# Editing a minibinder against a Rhizoctonia solani DRBM domain-containing protein

Target sequence: MSLGSQGISGKWAIWRQSSGQSSTDALANWAARTRAEVAWEATTIRLVDNSVVHTVIPRLTCIKCHPLANTYGETLILSCSDQSQIEVSLEKAVEEWNTSNRNNCKLLGYFPHINGSEVSIMVCYRLEKVLIQDCWGSGGSLREAKATAAMKLLSSGHCMVQL

Starting minibinder sequence: SLTIDLEKINDPEEFKKELKKFIKYFKSRGISESYIRERLESLISILKEKGLNISEEDIKELEKEIE

Folding the sequences together gives this model.
């Protein structure tokens, strides 16, 4: 193994919800497979007509995969014609990224994305206890609120898995 | 978690007090100002539809509490 917890890895993808599977079951299965924690910041509001609105904001272990950026925020591009030179350049760039980021996240893997002579670097990593406010849910029951939030999470890029 | 019972609110001052409690709770949980603002606006809108109004001055006070 050349870097952190992983060398060059296979592809990573958004966790797929099966046809007919509830979003909360799909999220729970992802969490079990990846050993991720899922928690909910919940609020209940009883309205004047005695109806109830539940809202939840997920706080979870995120697993993300995205291209590595340079210091200007642009995708880092390697220009190598030799497979072995590409692999060495990838390992160096990822090691530098990992050194800068290990206090905040855990590297899970990395792989090249090749387009002609240009190579970008995909890094995949884990963050604990992240509040994902964009993916909040609401409903007349806590179950409905969680289902809405889970559906958003599953399509959000916060629930990646290695294929 | 936080529960707010709007059924018991007949007084604009009590309404404002409960909304400040809502804001304080979310801030203590690390929830962003933009989320809090959105939820507050939605809640005020619901109450206006039910005939319970809050003054523009009170809205400004609540927005400052978010900050």
């Amino acid at each position: 193994m050349s870097l952190g917890s992983q060398g060059i890895s296979g592809k990573w993808a958004i966790w797929r919800q099966s046809s007919g599977q509830s979003s909360t079951d799909a999220l729970a299965n992802w969490a079990a497979r990846t050993r991720a924690e899922v928690a909910w910041e919940a609020t209940t509001i009883r309205l004047v007509d005695n109806s109830v609105v539940h809202t939840v904001i997920p706080r979870l272990t995120c697993i993300k995969c995205h291209p590595l950026a340079n210091t200007y925020g642009e995708t880092l591009i390697l220009s190598c014609s030799d497979q072995s030179q590409i692999e060495v350049s990838l390992e160096k760039a990822v090691e530098e990224w990992n050194t800068s980021n290990r206090n905040n996240c855990k590297l899970l893997g990395y792989f090249p994305h090749i387009n002609g002579s240009e190579v970008s670097i995909m890094v995949c990593y884990r963050l604990e206890k992240v509040l994902i406010q964009d993916c909040w849910g609401s409903g007349g029951s806590l179950r409905e609120a969680k289902a809405t939030a889970a559906m958003k999470l599953l399509s959000s890029g916060h629930c990646m898995v290695q294929l | 978690s936080l529960t707010i019972d709007l059924e018991k609110i007949n007084d604009p001052e009590e309404f404002k007090k409960e909304l400040k409690k809502f804001i304080k709770y979310f801030k203590s949980r690390g929830i962003s100002e933009s989320y809090i603002r959105e939820r507050l606006e939605s809640l005020i809108s619901i109450l206006k539809e039910k005939g319970l109004n809050i003054s523009e001055e009170d809205i400004k006070e609540l927005e400052k509490e978010i900050e």

The target was a DRBM domain-containing protein from the fungus Rhizoctonia solani, possibly a single domain of it. The site comprised two target strands, spanning Glu41 to Arg59 with a loop between them, and a further loop bearing Leu131, Gln133, Asp134 and Trp136. Every structure and outcome described here was computed, and none was measured.

The 67-residue starting binder could not be placed reliably on the target. Each mutant was made from the running best, and its edits were carried forward only if it scored above that design.

## L2E and L47R

Binder Leu2, in the strand, and Leu47, in helix 2, had no assignable contacts when they were replaced with charged residues. The mutant scored below the starting design. Its placement was also uncertain, so contacts could not explain the decline.

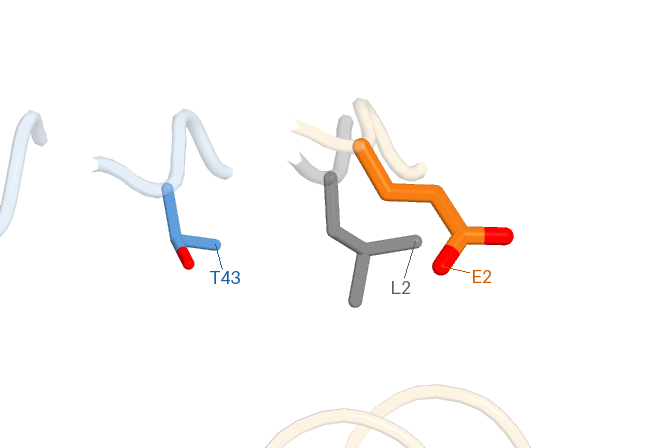
L2E beside target Thr43, with the old side chain in gray, the new one in orange and the target in blue. Only one of the repeated predictions is pictured each time, with dashes for its possible hydrogen bonds; the text goes by what most predictions agree on, which may be fewer bonds.

## F26M and R39D

These edits made binder Phe26 in helix 1 more flexible and reversed the charge of Arg39 in helix 2. Neither residue had known partners. The pair scored below the start, and no dependable pose emerged to show why.

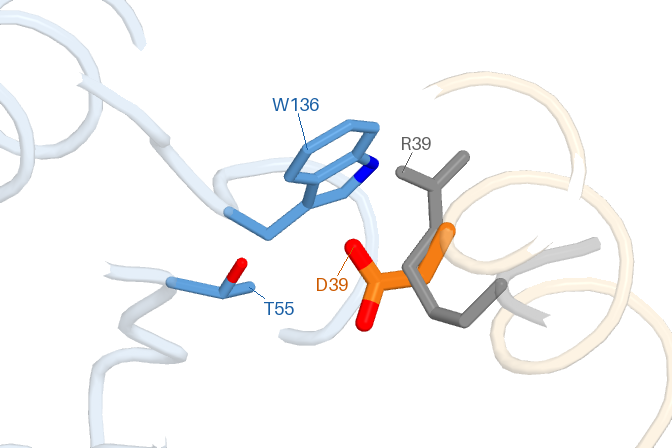
R39D with target Thr55 and Trp136.

## L6E and E7D

In the loop after the binder's strand, Leu6 became acidic and Glu7 was shortened, both without established contacts. This mutant scored below the start as well. Its position remained unresolved, leaving the cause open.

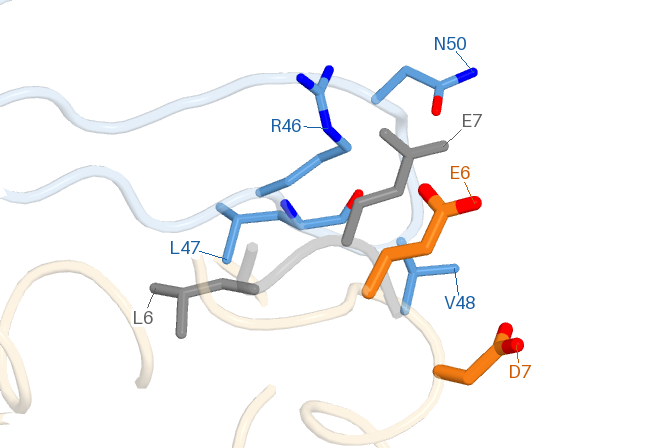
L6E and E7D near target Arg46, Leu47, Val48 and Asn50, with the old binder laid onto the new pose.

## F22V and I31V

Valine replaced binder Phe22 in helix 1 and Ile31 in the loop between the helices, whose partners were likewise unknown. The mutant scored above the start and became the running best.

The binder now had a credible pose, with its strand paired to the target's Ala42 to Arg46 segment. Val22 grazed target Ile45, and Val31 packed against target Ile57. Smaller hydrophobic side chains may have let the binder settle onto the sheet, although neither edit was tested alone.

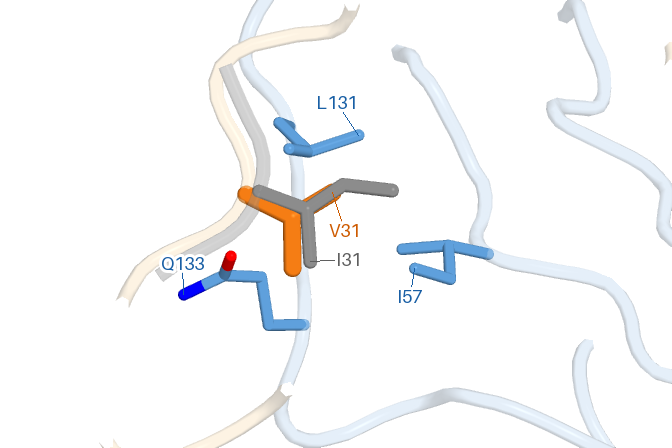
I31V among target Ile57, Leu131 and Gln133.

## I4Y

Binder Ile4, in the strand, formed backbone hydrogen bonds with target Thr44 and Arg46. With tyrosine there, the design scored far below the running best and lost its defined pose. A broad, rigid ring may have been hard to accommodate beside the paired strands.

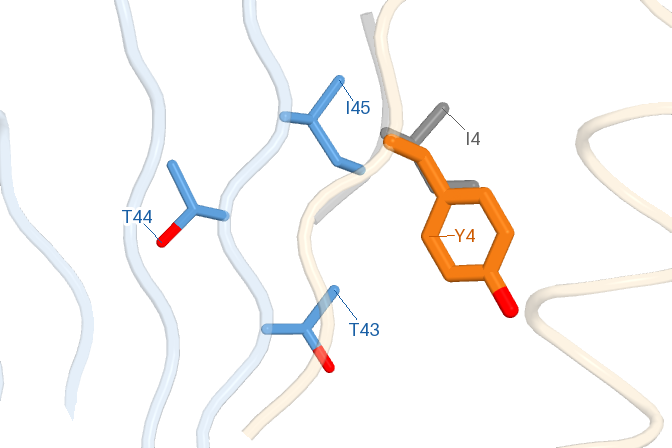
I4Y alongside target Thr43, Thr44 and Ile45.

## Y35Q and I46R

Both edits lay in binder helix 2, where Tyr35 rested on target Ile57 and Trp136, and Ile46 lightly brushed target Leu47 and Val53. The mutant scored below the running best. It could not be placed with certainty. A charge facing hydrophobic residues may have hurt, but the two effects were not separated.

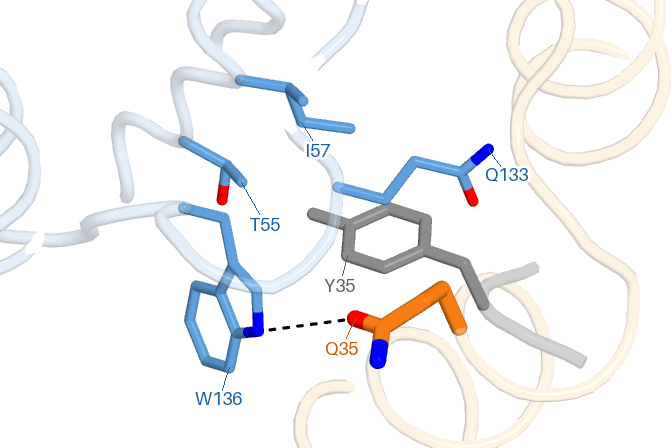
Y35Q with target Thr55, Ile57, Gln133 and Trp136.

## R29K and Y35Q

Binder Arg29, in helix 1, formed a salt bridge with target Glu41 and a backbone hydrogen bond to target Arg59, whose like charge lay close by. It became lysine, while Tyr35, on target Ile57 and Trp136, again became glutamine. The mutant scored level with the running best and was not retained.

Lys29 kept both bonds without the close approach of like charges. Gln35 lay against target Gln133, and binder Arg39 reached target Ile57 and the Gln133 backbone. These rearrangements may have offset the missing ring.

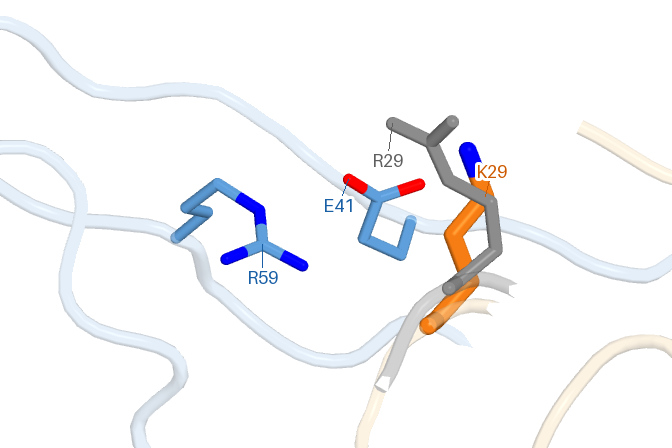
R29K with target Glu41 and Arg59.

## S32A

Binder Ser32, in the loop between the helices, hydrogen bonded to target Gln133 through both backbone and side chain. Alanine scored about the same as serine and was not carried forward. Only the backbone bond remained, suggesting that the hydroxyl contributed little.

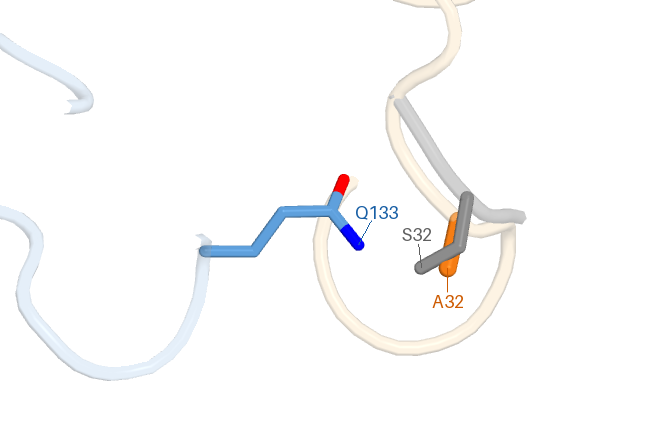
S32A next to target Gln133.

## Y25H

In binder helix 1, Tyr25 hydrogen bonded to target Glu41. The histidine mutant scored below the running best. His25 only skimmed target Ala42 and Thr43, probably because it was too short to reach the carboxylate as the tyrosine hydroxyl had.

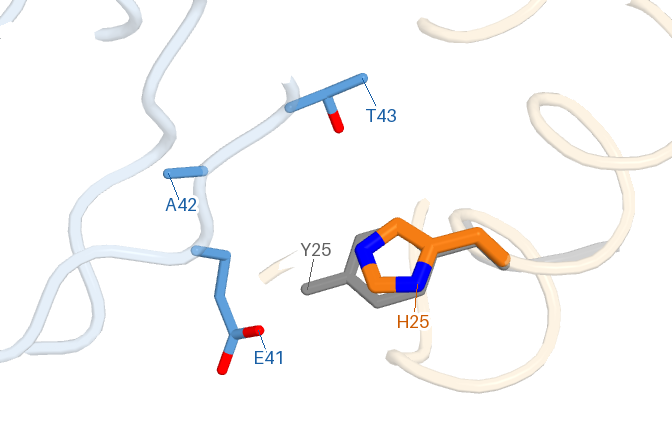
Y25H near target Glu41, Ala42 and Thr43.

## L6Q

Binder Leu6 packed against target Ile45 and Leu47 and shared a backbone hydrogen bond with target Arg46. Glutamine scored below leucine.

Gln6 kept that bond but lay against target Leu47 and Val48, leaving Ile45, and binder Glu7 lost its own backbone bond to target Arg46. Despite added packing elsewhere, a polar amide seemed a poor match for this hydrophobic patch.

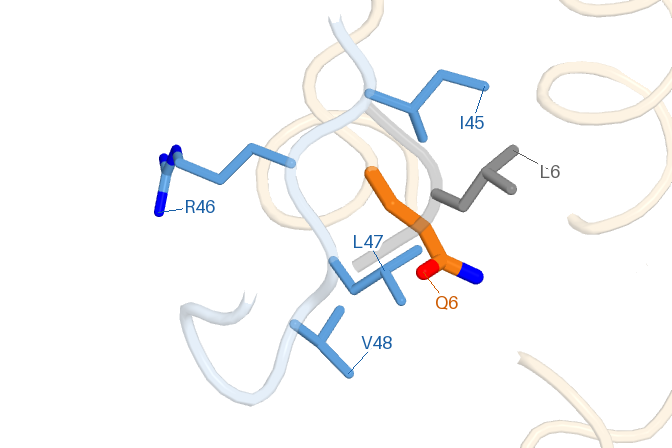
L6Q with target Ile45, Arg46, Leu47 and Val48.

## G30V

Binder Gly30, in the loop after helix 1, made only glancing contact with target Leu131 and Gln133. Introducing valine left the design far below the running best, with no reliable placement. Such slight contacts did not explain the loss. The turn may have required a backbone conformation open to glycine but unfavorable for valine.

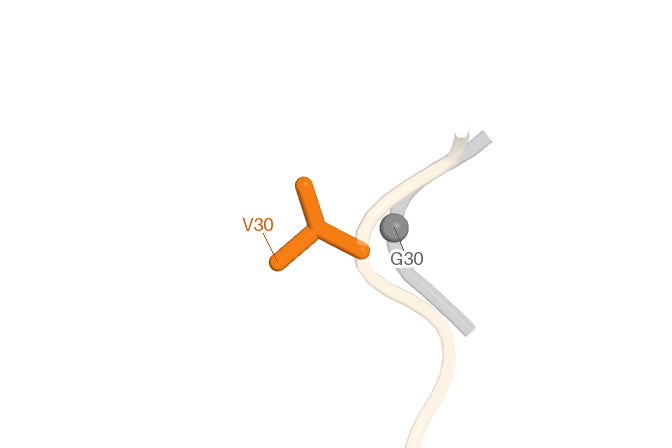
G30V, with no target residue close enough to be drawn.

## L6I

Binder Leu6, lying on target Ile45 and Leu47, was exchanged for its isomer. The mutant scored on a par with the running best, which stayed in place. Ile6 preserved the packing and the bond to target Arg46, and added a backbone bond to target Val48. Hydrophobic bulk appeared to matter more than the branching pattern.

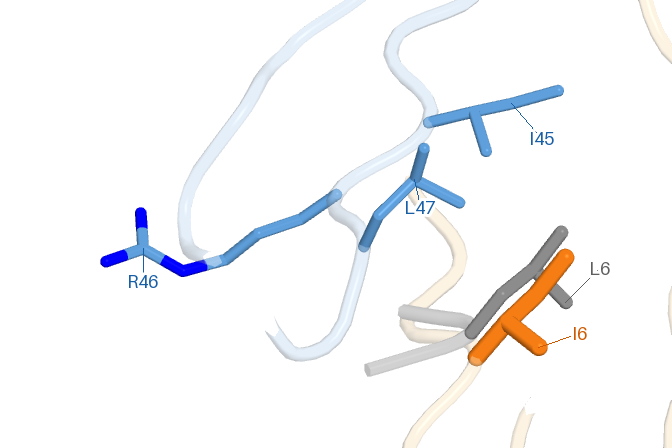
L6I with target Ile45, Arg46 and Leu47.

## Y35Q and R39M

Binder Tyr35 and Arg39, one turn apart in helix 2, both touched target Trp136, and Tyr35 also covered target Ile57. Together, their replacements scored below the running best.

Both new residues met Trp136, Gln35 with a hydrogen bond, but neither reached Ile57. Binder Val31 also left Ile57, and binder Arg29 lost its packing on target Glu41 and its bond to target Arg59. New contacts with target Gln133 apparently did not compensate.

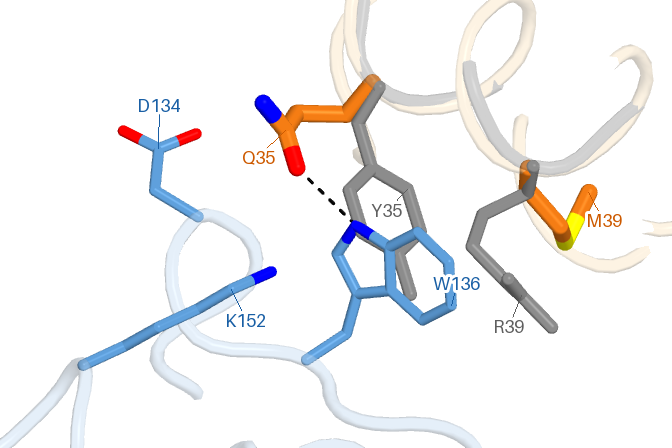
Y35Q and R39M near target Asp134, Trp136 and Lys152, with the old binder laid onto the new pose.

## D5L and L6A

Binder Asp5, in the strand, formed a salt bridge with target Arg46, while Leu6 covered target Ile45 and Leu47. This mutant scored far below the running best, and its pose became uncertain. Alanine was probably too small to cover the patch, although the simultaneous loss of Asp5 may have contributed.

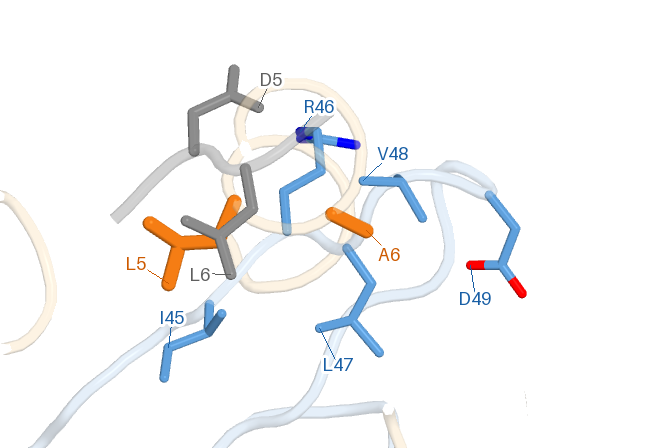
L6A and D5L near target Ile45, Arg46, Leu47, Val48 and Asp49, with the mutant laid onto the earlier design's pose.

## I4R and E7S

Binder Ile4 paired through its backbone with target Thr44 and Arg46, and Glu7 both touched Arg46 and bonded to its backbone. The double mutant scored neither above nor below the running best and was set aside.

Arg4 and Ser7 preserved these contacts. Binder Asp5 lost its salt bridge, while binder Leu47 gained packing against target Leu47. Position 4 seemed to act mainly through its backbone, tolerating a flexible side chain where a rigid ring had fared poorly.

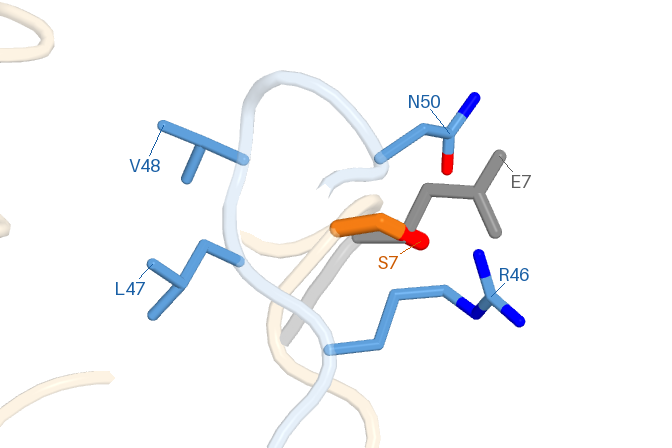
E7S with target Arg46, Leu47, Val48 and Asn50.

## R29K and Y35E

Lysine again replaced binder Arg29, the partner of target Glu41 and Arg59, while glutamate replaced Tyr35, which lay on target Ile57 and Trp136. The result scored below the running best and lacked a trustworthy pose.

Because R29K with Y35Q had scored level, the difference pointed to the charge at position 35. A carboxylate may have been unfavorable beside hydrophobic residues and the nearby target Asp134.

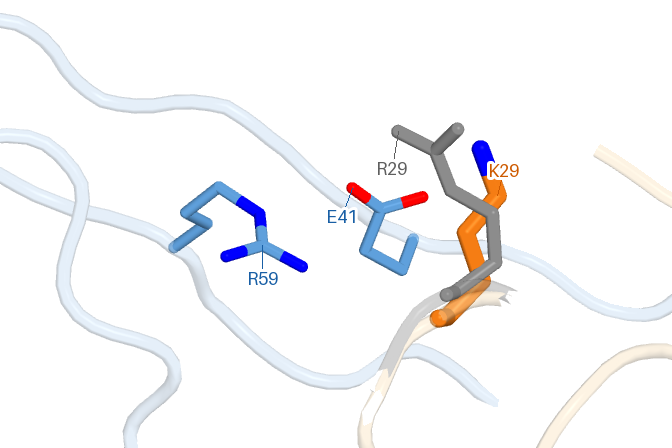
R29K beside target Glu41 and Arg59.

## L2K and F15E

Binder Leu2 packed on target Thr43 and formed backbone bonds with target Ala42 and Thr44, whereas Phe15, in helix 1, had no persistent target contact. Charging both positions gave a mutant that scored far below the running best. No clear pose remained. Lysine may have disturbed the strand's packing, or glutamate the binder's own fold.

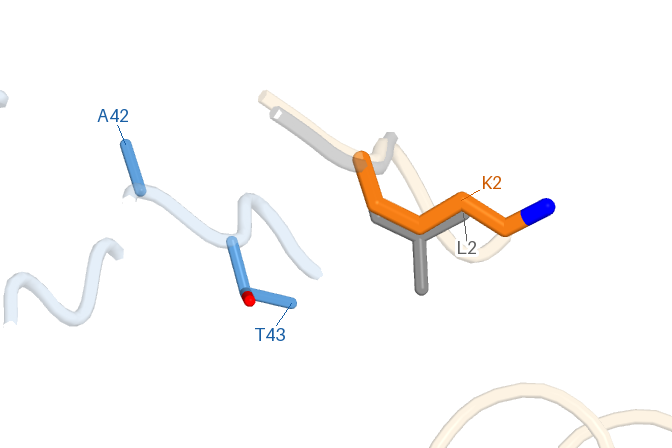
L2K with target Ala42 and Thr43.

## L6P

Proline replaced binder Leu6, which bonded to the backbone of target Arg46 and packed on target Ile45 and Leu47. The mutant scored below the running best. Its placement was no longer secure, plausibly because proline lacks an amide hydrogen and restricts the backbone where the strand pairing ended.

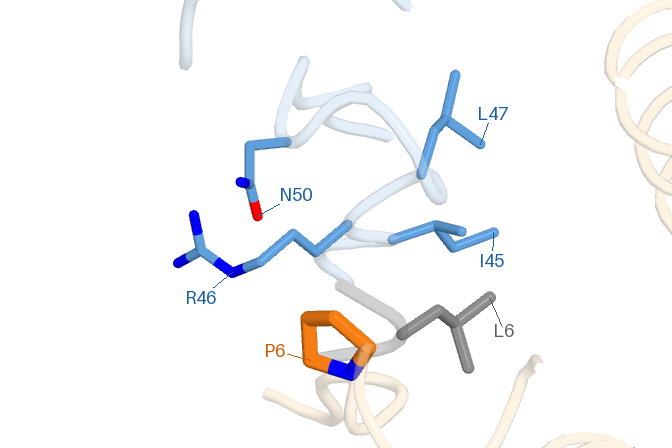
L6P with target Ile45, Arg46, Leu47 and Asn50.

## R39L

Binder Arg39, in helix 2, lay against target Trp136 without forming a salt bridge. With leucine in its place, the design scored far above the running best and succeeded it.

Leu39 packed on both target Ile57 and Trp136. Binder Tyr35 shifted from those residues to target Asp134, binder Glu38 joined the packing on Trp136, and binder Tyr25 gained contact with target Thr43. A compact, branched hydrophobe probably suited this surface better than an unpaired charge. Methionine, tested only alongside Y35Q, had not bridged the two residues.

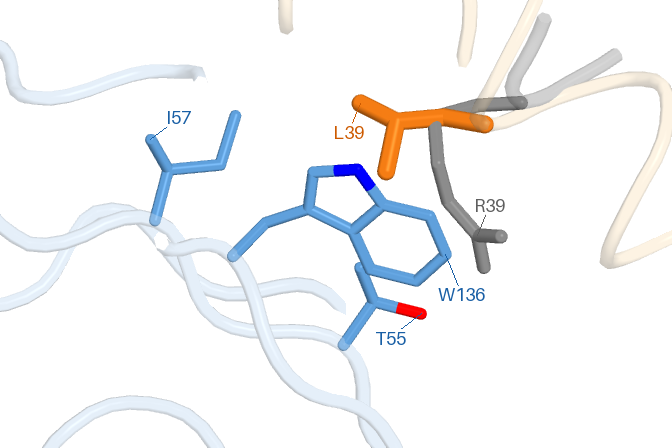
R39L with target Thr55, Ile57 and Trp136.

## The resulting design and what the target favored

The overall best design carried F22V, I31V and R39L. It scored far above the start, and its interface was predicted with confidence.

Final sequence: SLTIDLEKINDPEEFKKELKKVIKYFKSRGVSESYIRELLESLISILKEKGLNISEEDIKELEKEIE

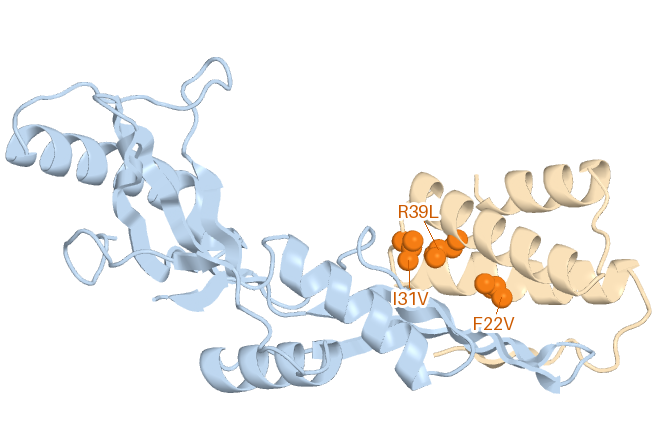
The whole final complex, with the target in pale blue, the binder in pale orange and side chains that differ from the start as orange spheres.

The predictions favored a binder strand paired through positions 2, 4 and 6 with the backbone of target Ala42, Thr44 and Arg46. Position 6 suited leucine or isoleucine against target Ile45. Helix 1 supplied Tyr25 and a basic residue at position 29 for target Glu41.

The modelled hydrophobic center placed binder Phe26, Val31 and Leu39 on target Ile57, with Leu39 also covering target Trp136 and providing the one gain traceable to a single edit. Further along helix 2, binder Leu43, Ile46 and Leu47 met target Ile45, Val53 and Leu47, respectively, and binder Lys50 paired with target Asp49.

The predictions argued against tyrosine at binder position 4, polar residues or proline at 6, histidine at 25, valine in place of Gly30, an acid at 35 and arginine at 39. Overall, they favored an unobstructed strand pairing beside compact hydrophobic packing, with charged residues near complementary partners.